User: What surface does this minibinder cover on its target, a DUF3606 domain-containing protein from Comamonadaceae?

Target: MAFVFESIPAQRNVIELENPREVSWWIKRFGCSEEQLRNAVAEVGTCAAKVEQLLDGSDIIVTV

Starting binder: SYLSKLLKWERLYRQFAILARKASSKEQKRRIIVQSKKVINPSERLIRRIKNDSLSPSNLRIIRRARMLIRMNRMLIRRLQ

Folding the sequences together gives this model.
């Protein structure tokens, strides 16, 4: 029987910032802070894959 | 995967190191600094994700490489400043 302080998201591809247990799950999964998560969602929306790509540095440009 | 992310950032570092050797203007150096800094946070985040997952021998090797990558990016930035 699983003991859960955080909730597995109902949709694992969408980040719902209004659910604090799901937010806790995403913070742990991404290894980021809540502030970083909220800032990322504000920038690229609620799609978990796009948030992960942003946190992984998708905006890095090698040509200067 | 963790390794594929690390390999991408290691390749980016190598490209920034090449560009840094060729940079002649303050603006070229500034642009390299801005981009090189963007590797550090994802690398630190990767270490945290691995620690939250599992510390297998292969994962520990990835952590050691990520720590070296962070150090190398910081050294590059200091050199350009």

Expert: Its first two helices cover the target's Lys28–Gly31, the helical stretch from Glu52 to Asp56, and the greasy tail, Ile60–Val64. All structures and binding effects here are computed; none is measured.

User: Round one makes binder substitutions p.Lys8Arg, p.Pro42Val and p.Arg45Val. Lys8 has no steady partner, Pro42 touches target Asp56, and Arg45 salt-bridges it. Does association weaken or strengthen?

Expert: It is predicted to strengthen greatly, making this the running best. Arg8 hydrogen-bonds to the target's Gly57 and Ile60 backbone, Val42 contacts both, and Val45 meets Gln36. Removing proline may steady helix 2, but no substitution is isolated.

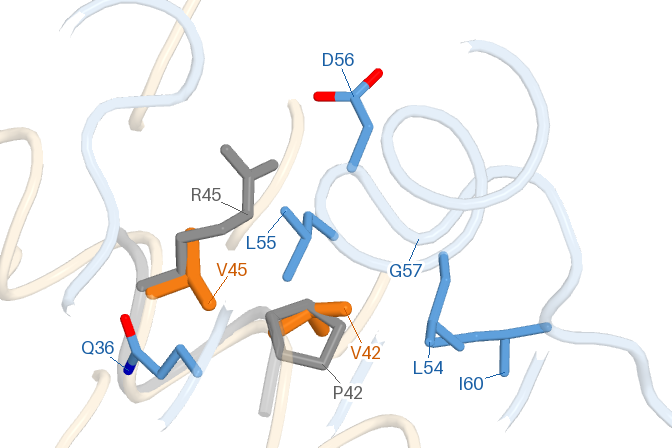
p.Arg45Val and p.Pro42Val overlaid on the new pose, old side chains gray, new orange, and target residues, including Gln36, Asp56 and Ile60, blue. Only one of the repeated predictions is pictured each time, with dashes for its possible hydrogen bonds; the discussion ignores those that don't recur across predictions.

User: What would you expect from p.Arg8Asn, replacing that backbone-bonding arginine?

Expert: Probably no change in binding, so Arg8 stays. Asn8 has no steady partner, suggesting those bonds are dispensable.

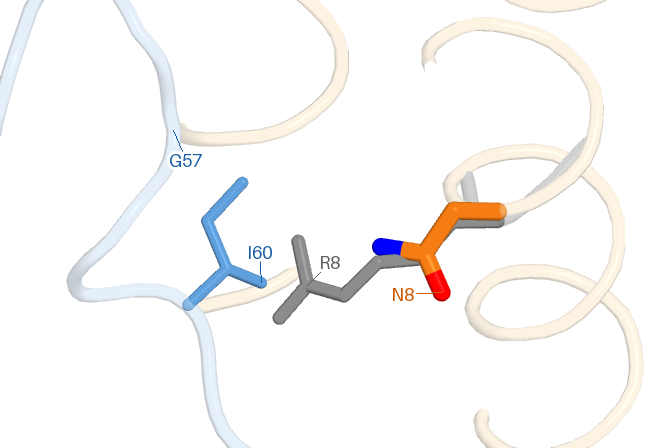
p.Arg8Asn with target Gly57 and Ile60.

User: Phe16, in helix 1, rests on target Val62. What does p.Phe16Ala do to affinity?

Expert: It lowers predicted affinity. Ala16 loses contact, and binder Gln15 and Gln35 release the tail too, so the ring probably helps position it.

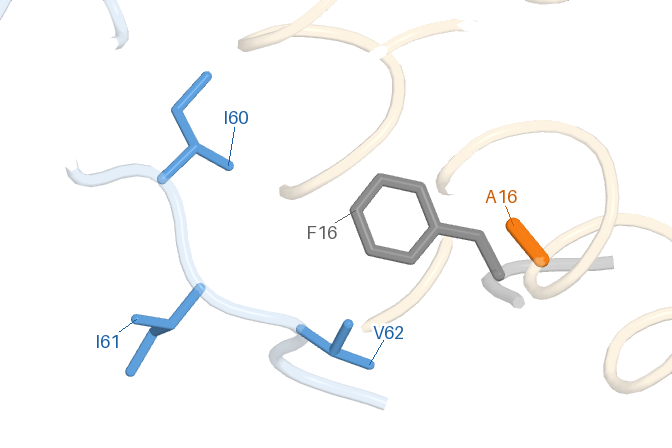
p.Phe16Ala with target Ile60, Ile61 and Val62.

User: Asn41, in helix 2, grazes target Leu54. Does p.Asn41Leu weaken or strengthen association?

Expert: It strengthens modelled association and becomes the running best. Leu41 nestles against target Gln36, Leu54 and Leu55, likely burying greasy surface that suits polar asparagine poorly.

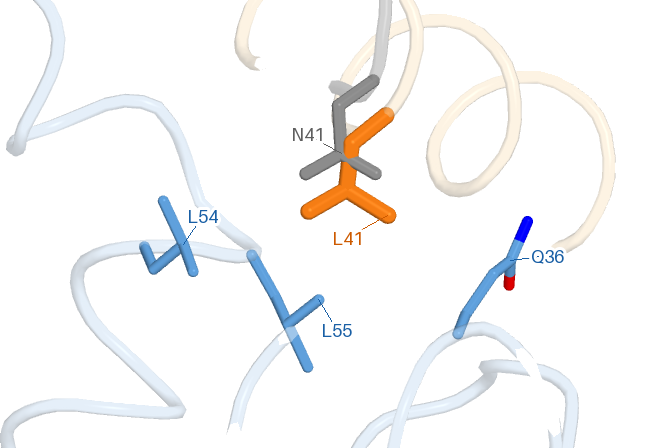
p.Asn41Leu with target Gln36, Leu54 and Leu55.

User: Neighbouring Val42 touches target Leu55, Gly57 and Ile60. Your expectation for p.Val42Ile?

Expert: Weaker predicted binding. Ile42 adds target Leu54, but binder Phe16 loses Ile60 and Gln35 loses Thr63. The extra bulk may displace the tail.

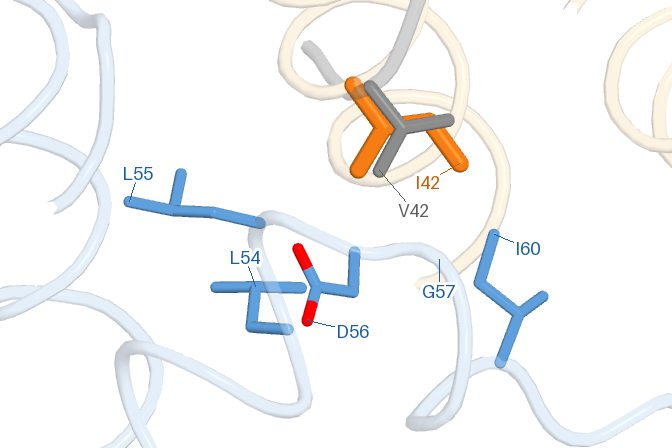
p.Val42Ile with target Leu54–Gly57 and Ile60.

User: Tell me what p.Leu12Phe does to affinity. Leu12 leans on target Ile60.

Expert: Predicted affinity holds level, so Leu12 stays. Phe12 also reaches target Val62, while binder Arg8 loses its backbone bonds.

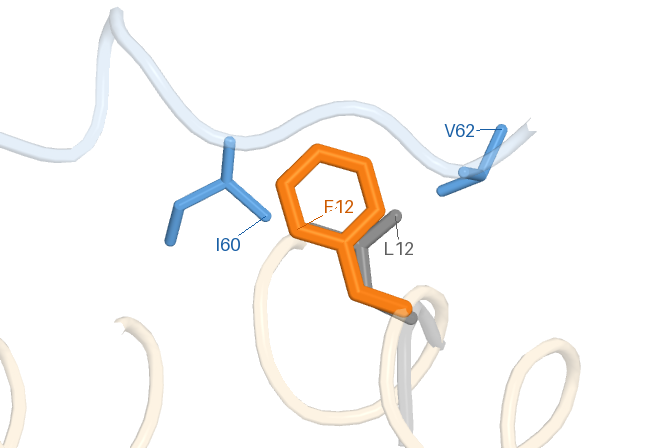
p.Leu12Phe with target Ile60 and Val62.

User: Next come p.Leu41Asn, p.Ser58Arg and p.Arg74Met. Leu41 covers the target's leucine pair; the others, in helix 3, have no steady partners. Weaker or stronger?

Expert: Weaker, by prediction. Asn41 only brushes those leucines and the others remain unengaged. Losing Leu41 is the likely cause, mirroring round four.

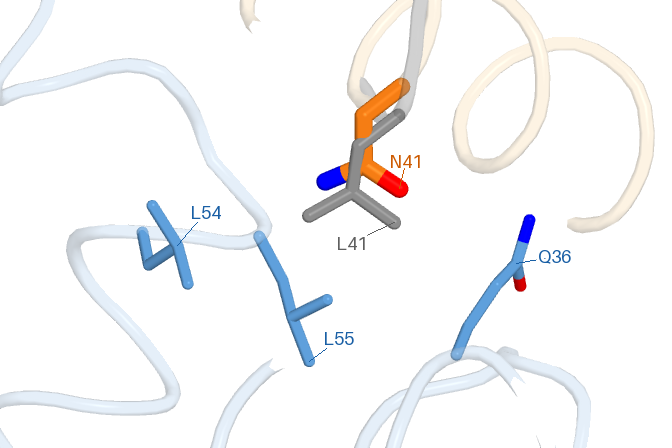
p.Leu41Asn with target Gln36, Leu54 and Leu55.

User: What do you expect from p.Phe16Tyr, p.Val39Asp and p.Arg49Gln? Phe16 and Val39 touch target Ile60; Arg49 bonds to Phe30's backbone and salt-bridges Asp56.

Expert: Much weaker predicted binding, with no reliable placement of the binder. A charge beside greasy Ile60 could be costly, but blame cannot be assigned.

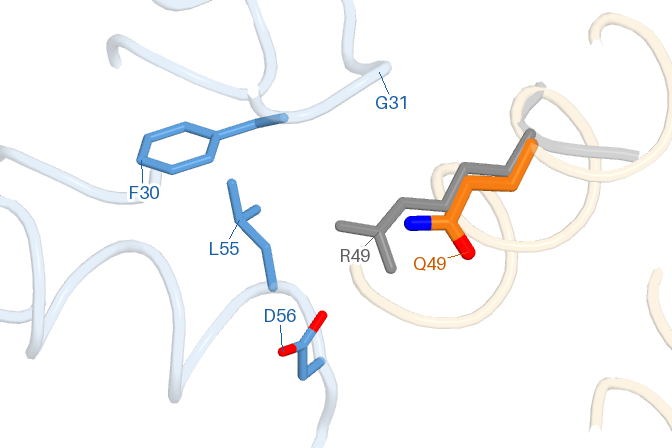
p.Arg49Gln laid onto the earlier pose, with target Phe30, Gly31 and Asp56.

User: How do p.Gln35Asn, p.Leu41Ile and p.Val45Ala affect affinity? Gln35 bonds to target Ile61's backbone, Leu41 covers the leucines, and Val45 touches Gln36.

Expert: Predicted affinity falls sharply, and the docking is too uncertain to read. Shortening or reshaping three contacting side chains may spoil the fit.

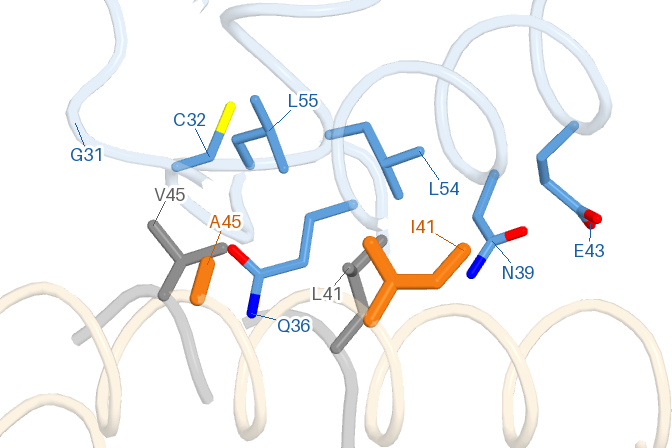
p.Leu41Ile and p.Val45Ala with target Gln36, Leu54 and Leu55.

User: Gln15 touches target Val62, and Val45 touches Gln36. Do p.Gln15Glu and p.Val45Arg weaken or strengthen association?

Expert: Neither, in the model, so neither is kept. Glu15 retains Val62; Arg45 touches Gly31 and bonds to Leu55's backbone. Valine at 45 therefore seems unnecessary.

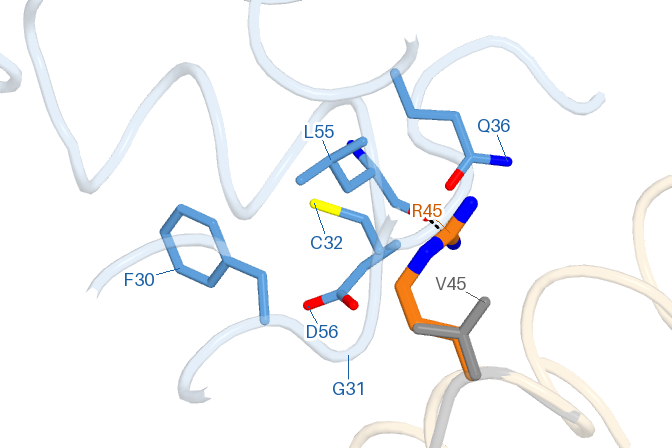
p.Val45Arg overlaid on the new pose, with target Gly31, Gln36 and Leu55.

User: What would p.Trp9Phe and p.Arg49Ile do to binding? Trp9 skims target Asp56, Gly57 and Ile60; Arg49 engages Phe30, Gly31 and Asp56.

Expert: Probably strengthen it, predictions say; both enter the running best. Phe9 remains peripheral, Ile49 keeps only Gly31, and binder Phe16 gains Ile61. The salt bridge appears expendable, though the contacts don't clearly explain the gain.

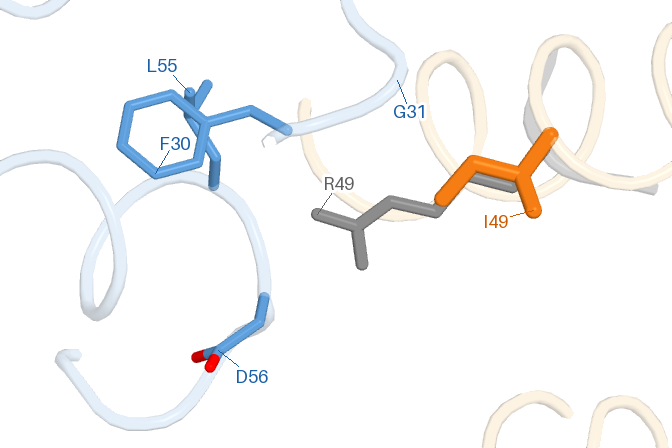
p.Arg49Ile with target Phe30, Gly31 and Asp56.

User: Arg71, in helix 3, has no target partner. What does p.Arg71Met do to affinity?

Expert: Predicted affinity is unchanged, and Arg71 stays. Met71 is likewise out of reach.

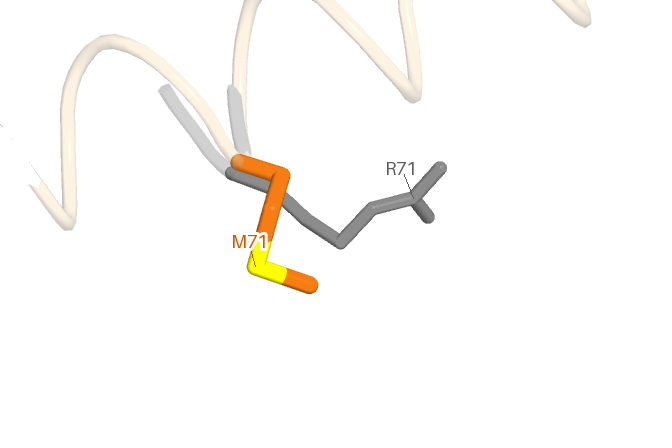
p.Arg71Met, with no target residue close enough to draw.

User: Arg48 bonds to target Cys32's backbone and touches Ser33. Does p.Arg48His weaken or strengthen association?

Expert: It weakens computed association. His48 bonds to Gly31 instead and loses Ser33, while binder Val42 loses Leu55. Arginine's reach probably suits this loop better.

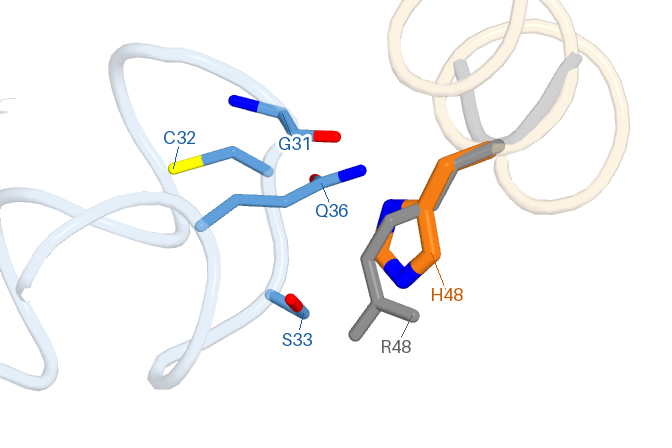
p.Arg48His with target Gly31, Cys32 and Ser33.

User: Arg8 now bonds to the target's Asp56 and Gly57 backbone, and Val39 grazes Ile60. Your expectation for p.Arg8Tyr with p.Val39Met?

Expert: Weaker predicted binding. Tyr8 lacks steady contact, while Met39 presses on Ile60. Asn8 shed backbone bonds harmlessly, so their loss alone hardly explains this.

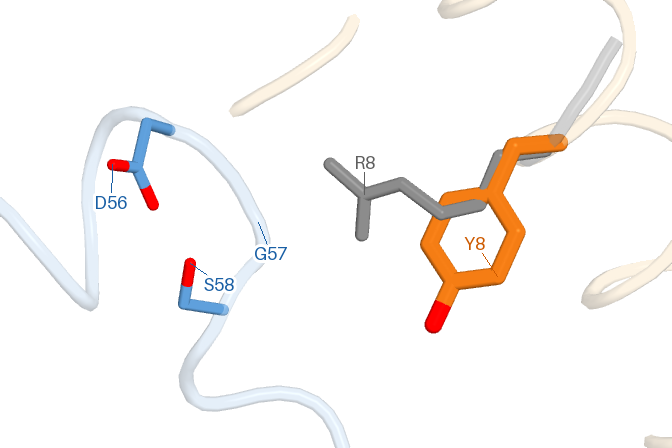
p.Arg8Tyr with target Asp56, Gly57 and Ser58.

User: At that same grazing valine, what does p.Val39Leu do to affinity?

Expert: Predicted affinity barely moves, so Val39 stays. Leu39 meets target Ile60 while binder Phe16 loses Ile61, perhaps an even trade.

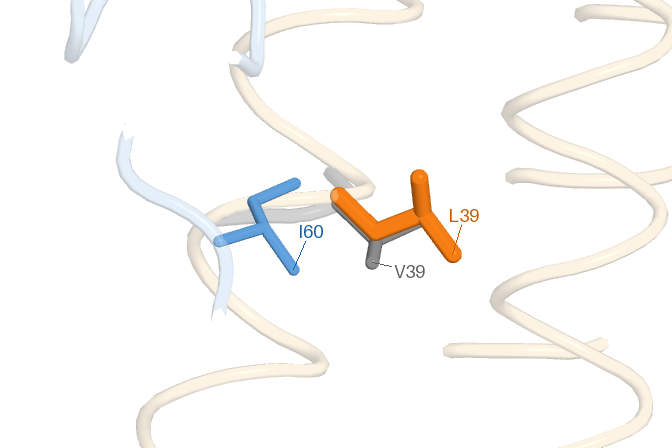
p.Val39Leu with target Ile60.

User: Leu12 touches target Ile60; Arg31 has no steady partner. Do p.Leu12Asn and p.Arg31Thr weaken or strengthen association?

Expert: Neither, by prediction, and the running best stands. Asn12 still touches Ile60 and Thr31 stays free. Position 12 seems tolerant of both aromatic and polar side chains.

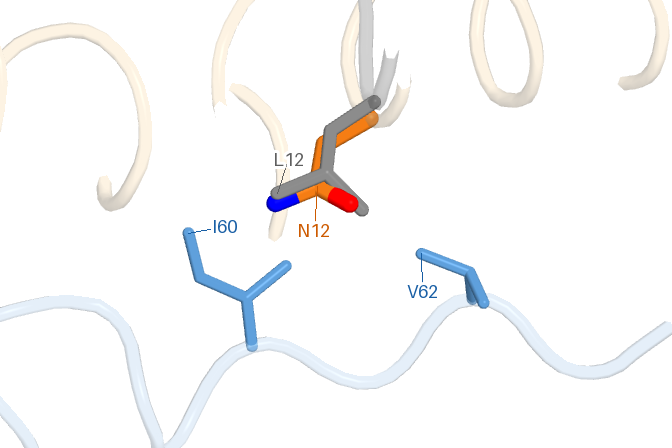
p.Leu12Asn with target Ile60 and Val62.

User: Gln35 lies against target Ile61, bonding to its backbone. What would you expect from p.Gln35Val?

Expert: Far weaker predicted binding. Val35 touches Ile60 but cannot supply that side-chain hydrogen bond, and binder Phe16 loses both isoleucines. Glutamine probably pins the tail beside the ring.

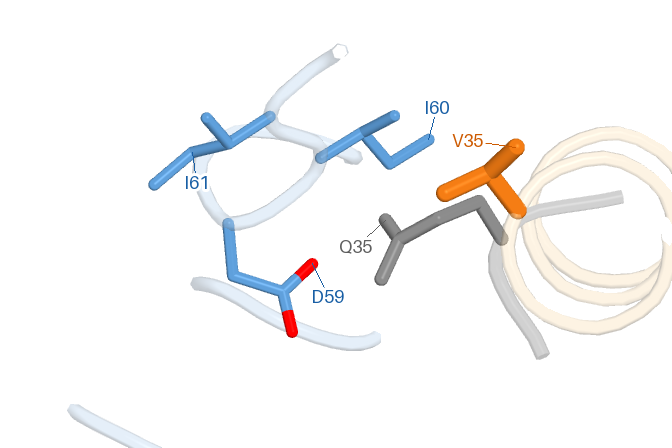
p.Gln35Val with target Asp59, Ile60 and Ile61.

User: Phe16 spans target Ile60–Val62; Lys38 touches Leu54 and Ile60 and salt-bridges Asp59. What do p.Phe16Ile and p.Lys38Ser do to affinity?

Expert: They lower predicted affinity greatly. Ile16 keeps only Val62, and Ser38 only Ile60. Lost packing and charge pairing could both contribute.

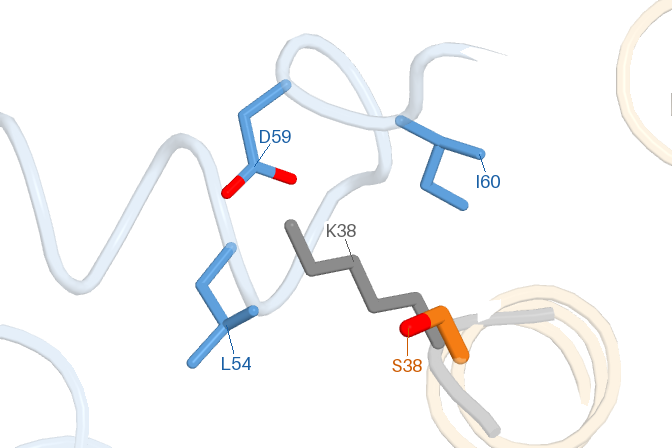
p.Lys38Ser with target Leu54, Asp59 and Ile60.

User: Which design is best overall, and what does this target want?

Expert: Round eleven's, predicted to bind far better than the start. It carries p.Lys8Arg, p.Trp9Phe, p.Asn41Leu, p.Pro42Val, p.Arg45Val and p.Arg49Ile.

Final binder: SYLSKLLRFERLYRQFAILARKASSKEQKRRIIVQSKKVILVSEVLIRIIKNDSLSPSNLRIIRRARMLIRMNRMLIRRLQ

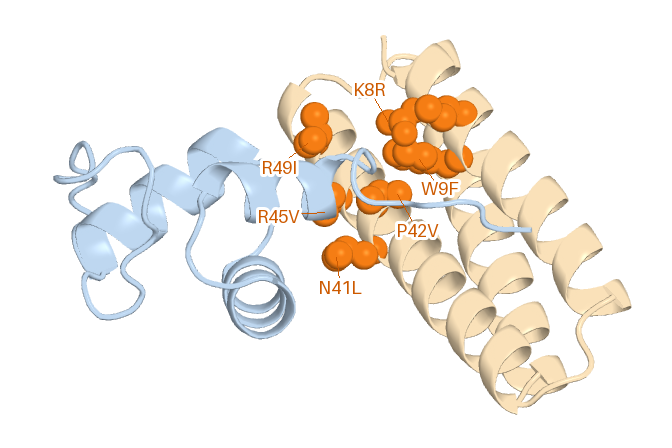
The final complex, target pale blue and binder pale orange, with substituted side chains as orange spheres.

The predictions favor holding the target's tail with a large hydrophobic ring, binder Phe16, and a long hydrogen-bonding side chain, Gln35. They favor binder Leu41 over the target's Leu54 and Leu55, compact Val42 beside it, and far-reaching Arg48 at the Cys32 loop. Binder Lys38, paired with target Asp59, looks useful but is never changed alone.

Binder positions 12 and 45 appear tolerant, and Arg71 incidental. The predictions disfavor shrinking 16, 35 or 48, returning 41 to asparagine, and enlarging 42, where extra contact still comes with weaker modelled binding.